# Tuning a minibinder against a bacterial four-helix bundle

The target is a bacterial four-helix bundle protein. Its binding site spans neighbouring helices, forming an alanine-rich, largely nonpolar surface bordered by charged side chains.

Target sequence: MLRIYDVVLKMIAGLATIAEQIERRDSDLARQMRRAAASVALNTAEGMGNTAGHKRQRYQTALGSAREVMACVDVAKAMRYVTDVDADTVDHLDHVIATLVRLVRPGA

Starting binder, 66 residues: MSERERIAVAEVFLLNMTSAEEIARLGPGAKKMIRFSVSNLEELFGGNPEVREISREKREALRDAE

Co-folded model of the target and the binder:
Amino acid sequence: MLRIYDVVLKMIAGLATIAEQIERRDSDLARQMRRAAASVALNTAEGMGNTAGHKRQRYQTALGSAREVMACVDVAKAMRYVTDVDADTVDHLDHVIATLVRLVRPGA
Amino acid sequence: MSERERIAVAEVFLLNMTSAEEIARLGPGAKKMIRFSVSNLEELFGGNPEVREISREKREALRDAE
């Protein structure tokens, strides 16, 4: 069974390649996406290792960052900085978002 | 690329995006995961000079508990 953190790392591995493609055209967007991706990992790890009161807050921050990653990818596609986005990477990003949504729900 | 190698790529990415100052201020959960990432990279690529430098830098940033 994969822990959510393992899926986050798989997502980031794919995003590293996408960020390189974006950086050739728009270094600010690439930086924004890289920082959001790192935030997903760090806040997910904090949620996993913290008390119940801080868990949801950390997962909520991670979720916001994951949605920001998705937005950066969407902008990159709209601007045509990238043409083929790796499907496995998108699948991992979707998985991360779905899992974090569950983790921030009351009683989840 | 193997799953272990894919994870290592992500770990290098994470360490490069997280400064030593930021690591020092992380909470215990994230510090533990950073320490795990450093150990994993050392195990897989400890002979690589760039990995050795990243590992040394990040271990210095990870404070021992007092």

At the start, the binder's first helix lay across the target from Leu9 to Ala16 and from Arg34 to Leu42. A binder loop and the third helix met target Tyr5, Leu42, Ala45 and Glu46. In each round, a script made one change to the running best, and the two designs were compared. All structures and binding effects described here were computed rather than measured.

## Round 1: A30M

A30M ranked far lower than the starting design. Binder Ala30, in the third helix, had nestled against target Glu46 and hydrogen-bonded to it through the backbone. With methionine, the binder could not be placed reliably, perhaps because that close approach left little room.

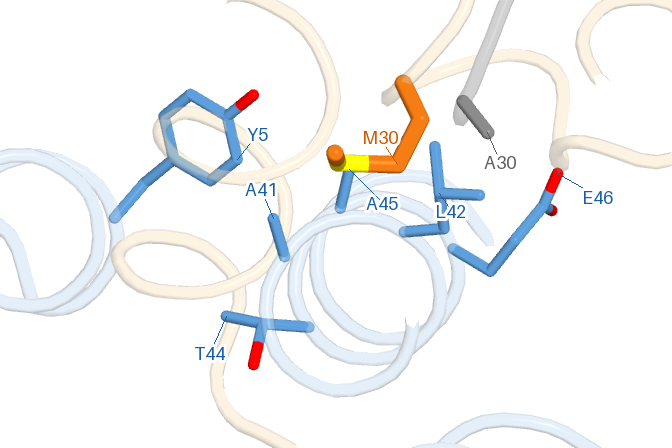
A30M overlaid on the earlier pose, with the old side chain gray, the new one orange and target residues, including Leu42, Ala45 and Glu46, blue. Each close-up shows one of several predicted models, with close polar atoms joined by dashes; the text goes by what most predictions agree on, which may be fewer bonds.

## Round 2: M33W

M33W made a much poorer predicted binder. Met33, in the binder's third helix, had rested on target Tyr5 and Ala45. The variant had no convincing binding arrangement, suggesting that rigid tryptophan could not fit where flexible methionine did.

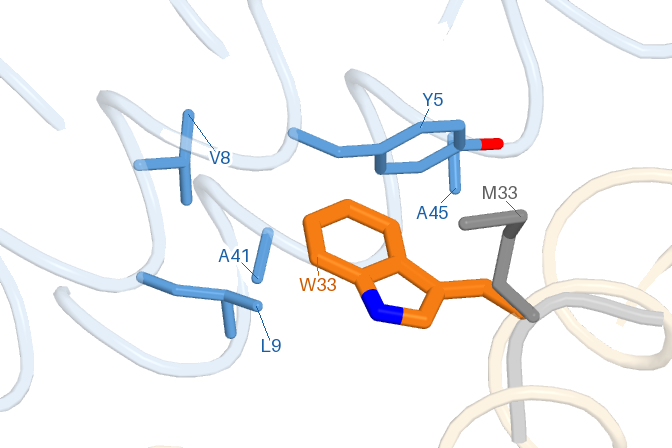
M33W with target Tyr5, Leu9 and Ala45.

## Round 3: E3F

With E3F, the modelled interface deteriorated sharply. Glu3, early in the binder's first helix, had formed a salt bridge with target Lys10. Phenylalanine cannot pair with that charge, which may explain why the binder's position became uncertain.

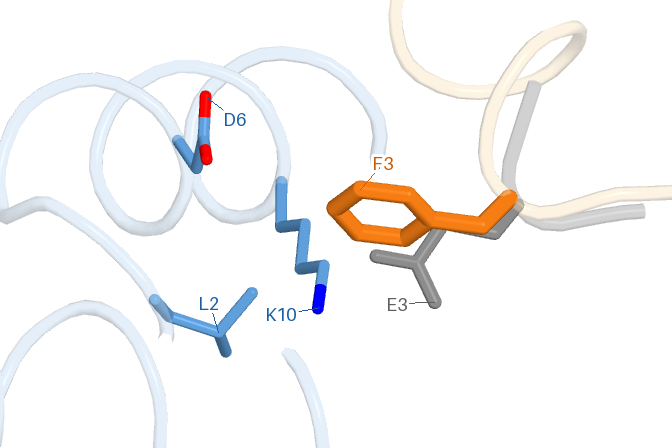
E3F overlaid on the earlier pose, with target Leu2, Asp6 and Lys10.

## Round 4: L26M

L26M ranked far below the running best. Binder Leu26 had reached from a loop to target Leu42, whereas the variant gave no dependable complex. Both side chains are nonpolar, so leucine's branched shape probably mattered.

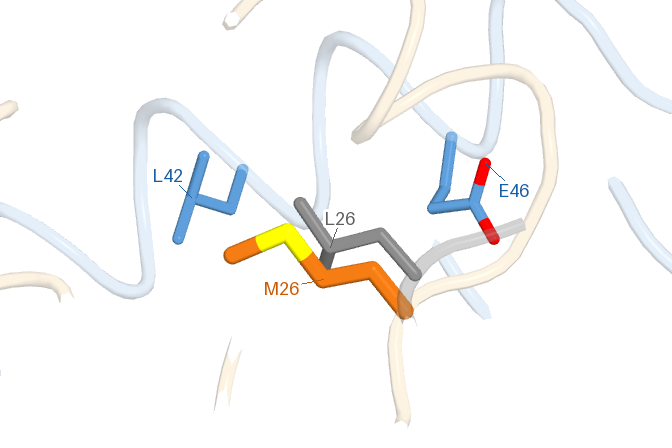
L26M with target Leu42 and Glu46.

## Round 5: F13Y

F13Y was a poorer predicted binder. Phe13, in the binder's first helix, had lain against target Ile12, Ala16, Arg34 and Ala37. Tyrosine left the binding geometry in doubt, possibly because its hydroxyl suited this mostly nonpolar patch less well.

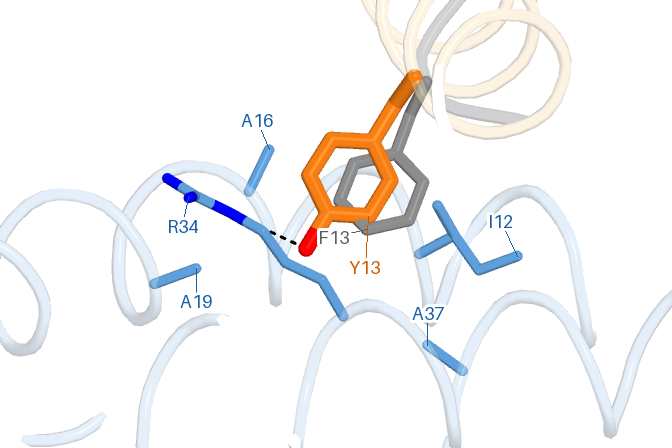
F13Y with target Ile12, Ala16, Arg34 and Ala37.

## Round 6: F13Q

The modelled interface deteriorated greatly with F13Q. Glutamine replaced the binder's broad aromatic ring with a flexible polar amide, and no trustworthy fit emerged. Losing nonpolar cover over target Ile12 and Ala37 was a plausible cause.

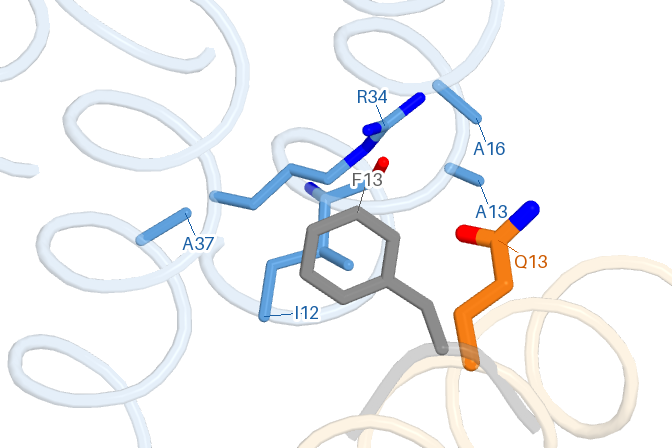
F13Q with target Ile12, Ala16, Arg34 and Ala37.

## Round 7: F13V

F13V ranked much lower, and the binder found no clear seat on the target. Valine is nonpolar but was probably too short to span target Ile12 and Arg34 as the ring had.

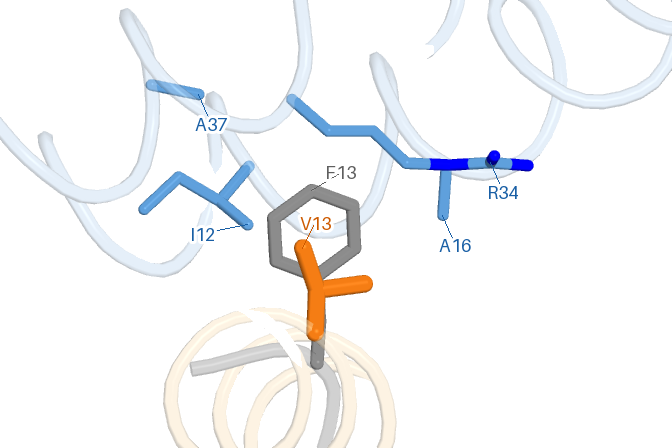
F13V with target Ile12, Ala16, Arg34 and Ala37.

## Round 8: A30H

A30H gave a far poorer predicted binder. Alanine's close contact with target Glu46 gave way to an uncertain arrangement. Histidine and methionine differ chemically but are both larger than alanine, pointing to crowding.

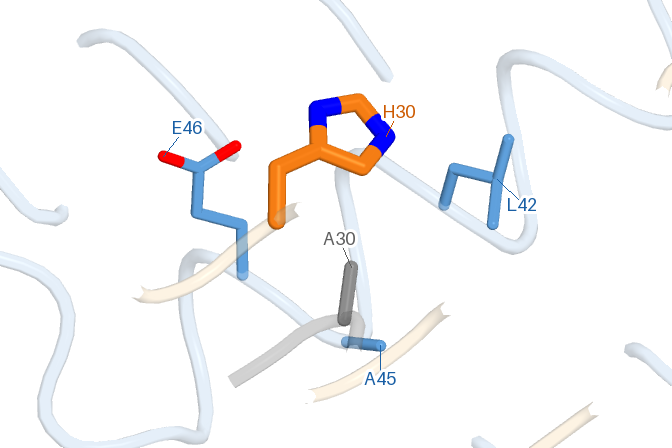
A30H with target Leu42, Ala45 and Glu46.

## Round 9: A10K

Under A10K, the modelled interface deteriorated severely. Ala10, in the binder's first helix, had been tucked against target Leu9, Ile12 and Ala13. The variant could not be positioned with confidence, likely because a long, charged lysine did not suit that tight, nonpolar spot.

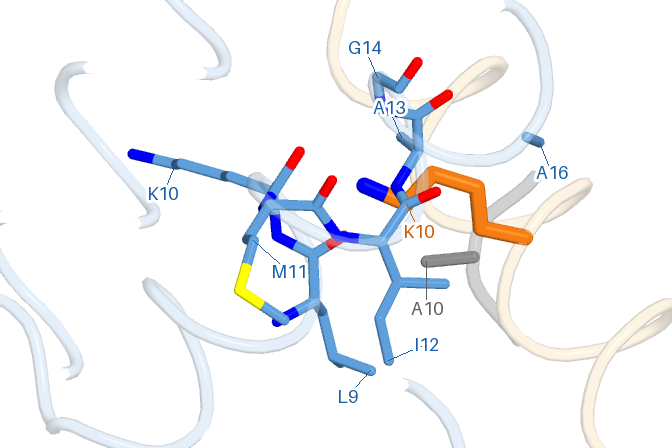
A10K overlaid on the earlier pose, with target Leu9, Ile12 and Ala13.

## Round 10: T18V

T18V ranked far higher and became the running best. Binder Thr18, in the loop after the first helix, had only grazed target Leu42, while valine settled against it. Swapping a hydroxyl for a methyl keeps the shape and probably gave the leucine a better nonpolar partner. The backbone of binder Gly29 also gained a hydrogen bond to target Glu46.

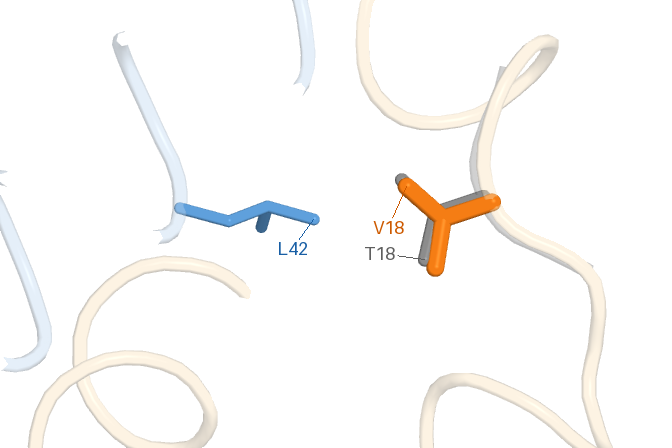
T18V with target Leu42.

## Round 11: L14M

L14M was a much poorer predicted binder than the new running best. Leu14, in the binder's first helix, had covered target Ala38, Ala41 and Leu42. Methionine yielded no reliable placement, hinting that shape mattered here as well as hydrophobicity.

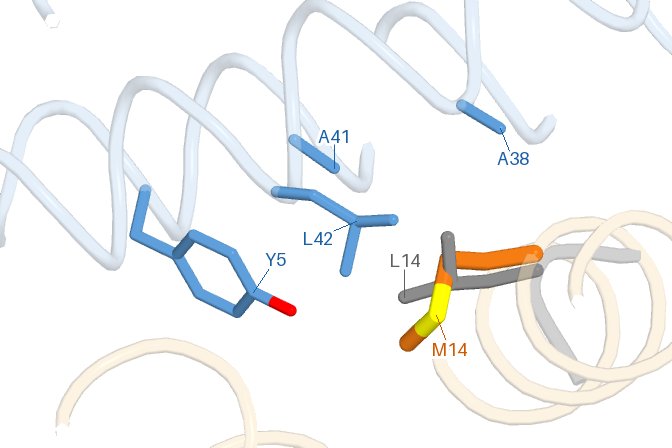
L14M with target Ala38, Ala41 and Leu42.

## Round 12: V18Y

V18Y ranked far lower, so valine stayed. Tyrosine kept the contact with target Leu42 and also reached Ala38, but the hydrogen bond from binder Gly29 to target Glu46 disappeared. The bulkier ring may have nudged the binder out of position.

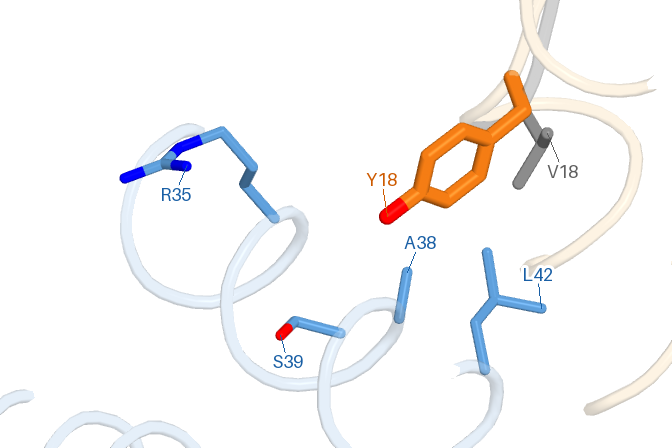
V18Y with target Ala38, Ser39 and Leu42.

## Round 13: F36H

F36H left the ranking essentially unchanged and was not kept. Neither side chain at this position in the binder's third helix made lasting contact with the target, which fits the lack of effect.

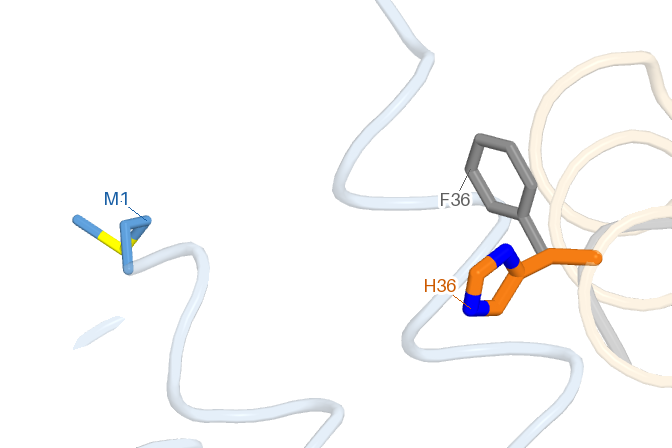
F36H with target Met1.

## Round 14: M17V

The modelled interface improved with M17V, which joined T18V in the running best. At the end of the binder's first helix, valine kept methionine's contacts with target Arg34, Arg35 and Ala38 and added a backbone hydrogen bond to Arg35. The shorter side chain may have let the backbone approach more closely. Elsewhere, binder Val9 regained contact with target Ala13, while binder Leu14 lost touch with target Leu42.

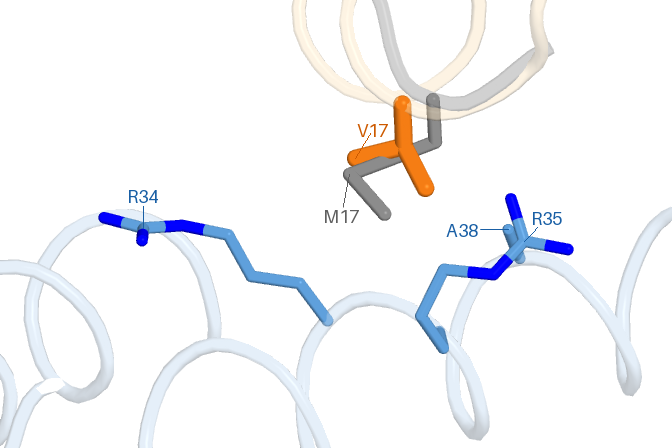
M17V with target Arg34, Arg35 and Ala38.

## Round 15: L14F

L14F ranked much lower. Binder Leu14 had sat against target Ala38 and Ala41, and phenylalanine left the complex poorly defined. Its flat, larger ring may not have fitted the space over those alanines.

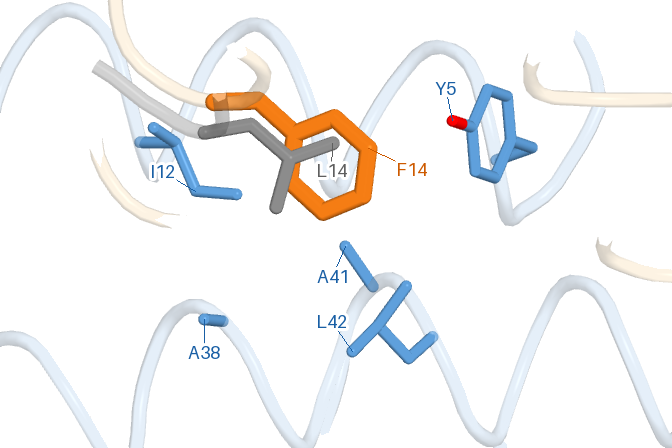
L14F with target Ala38, Ala41 and Leu42.

## Round 16: L14Q

L14Q produced a far poorer predicted binder, with no credible docked arrangement. A polar amide was presumably a bad match for the methyl groups of target Ala38 and Ala41, which leucine had covered.

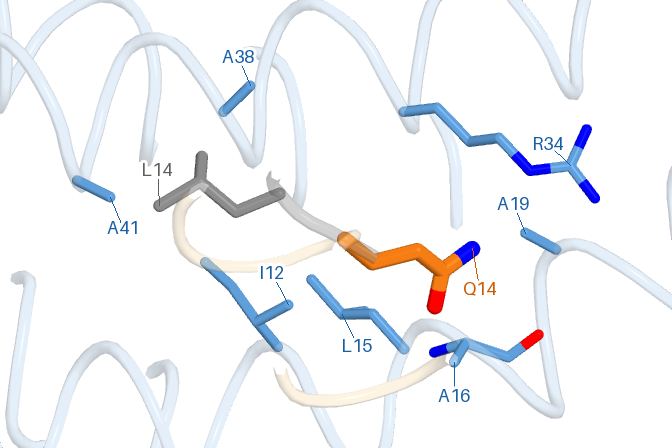
L14Q overlaid on the earlier pose, with target Ile12, Ala38 and Ala41.

## Round 17: F13E

With F13E, the modelled interface deteriorated. Of the ring's target partners, glutamate kept only Ala16, and its negative charge lay near target Glu20. Binder Val9 also lost contact with target Ala13. Reduced packing and charge repulsion probably both hurt, though the contacts do not explain why glutamate cost less than glutamine or valine had in an earlier design.

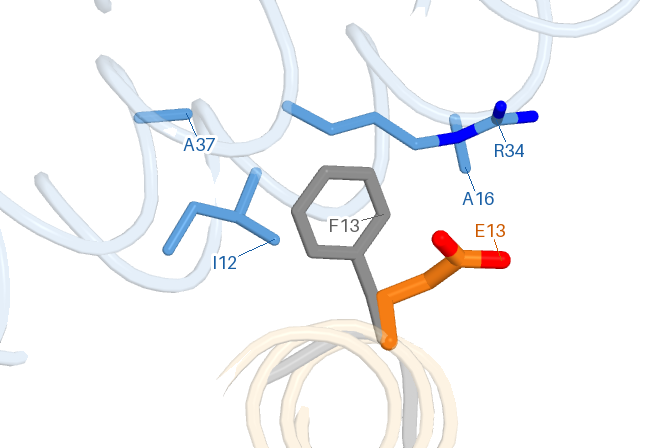
F13E with target Ile12, Ala16, Arg34 and Ala37.

## Round 18: L44N

L44N ranked higher and was kept. Neither leucine nor asparagine at this position in the binder's third helix touched the target consistently, so the contacts do not explain the gain.

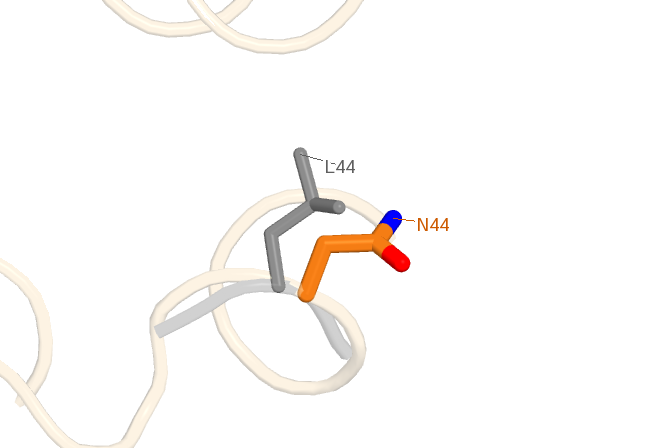
L44N, with no target residue near enough to draw.

## The final design: M17V + T18V + L44N

The overall best design carried M17V + T18V + L44N. It ranked far higher than the start, and its interface was predicted with confidence. That interface included a salt bridge from Glu22, in the binder's second helix, to target Arg35, and binder Leu14 again touched target Leu42.

Final sequence: MSERERIAVAEVFLLNVVSAEEIARLGPGAKKMIRFSVSNLEENFGGNPEVREISREKREALRDAE

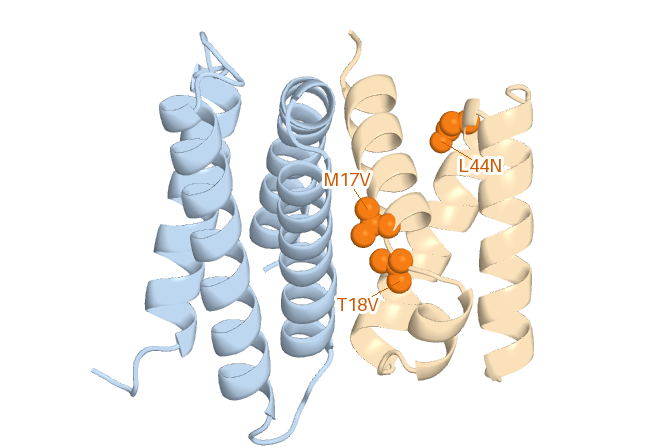
The final complex, with the target pale blue, the binder pale orange and the side chains of M17V + T18V + L44N as orange spheres.

## What this target wants from a binder

The predictions favor closely fitted nonpolar side chains along the binder's first helix. Small Ala10 sits against target Leu9, Ile12 and Ala13, aromatic Phe13 spans the patch around target Ala16 and Ala37, and branched Leu14 covers target Ala38 and Ala41. Compact valines are favored at binder positions 17 and 18, beside target Arg35 and Leu42 respectively.

Binder Leu26 and Ile34 add nonpolar cover around target Leu42, while flexible Met33 meets target Tyr5 and Ala45. At the edges, the models favor binder glutamates facing target Lys10 and Arg35, and small Gly29 and Ala30 offering their backbones to target Glu46.

The predictions argue against added bulk at binder positions 10, 18, 30 and 33, polar replacements at 13 and 14, shrinking Phe13, and trading the charge of Glu3 for a ring. Even swapping leucine for methionine at 14 or 26 was costly, suggesting that this surface selects for shape as well as hydrophobicity.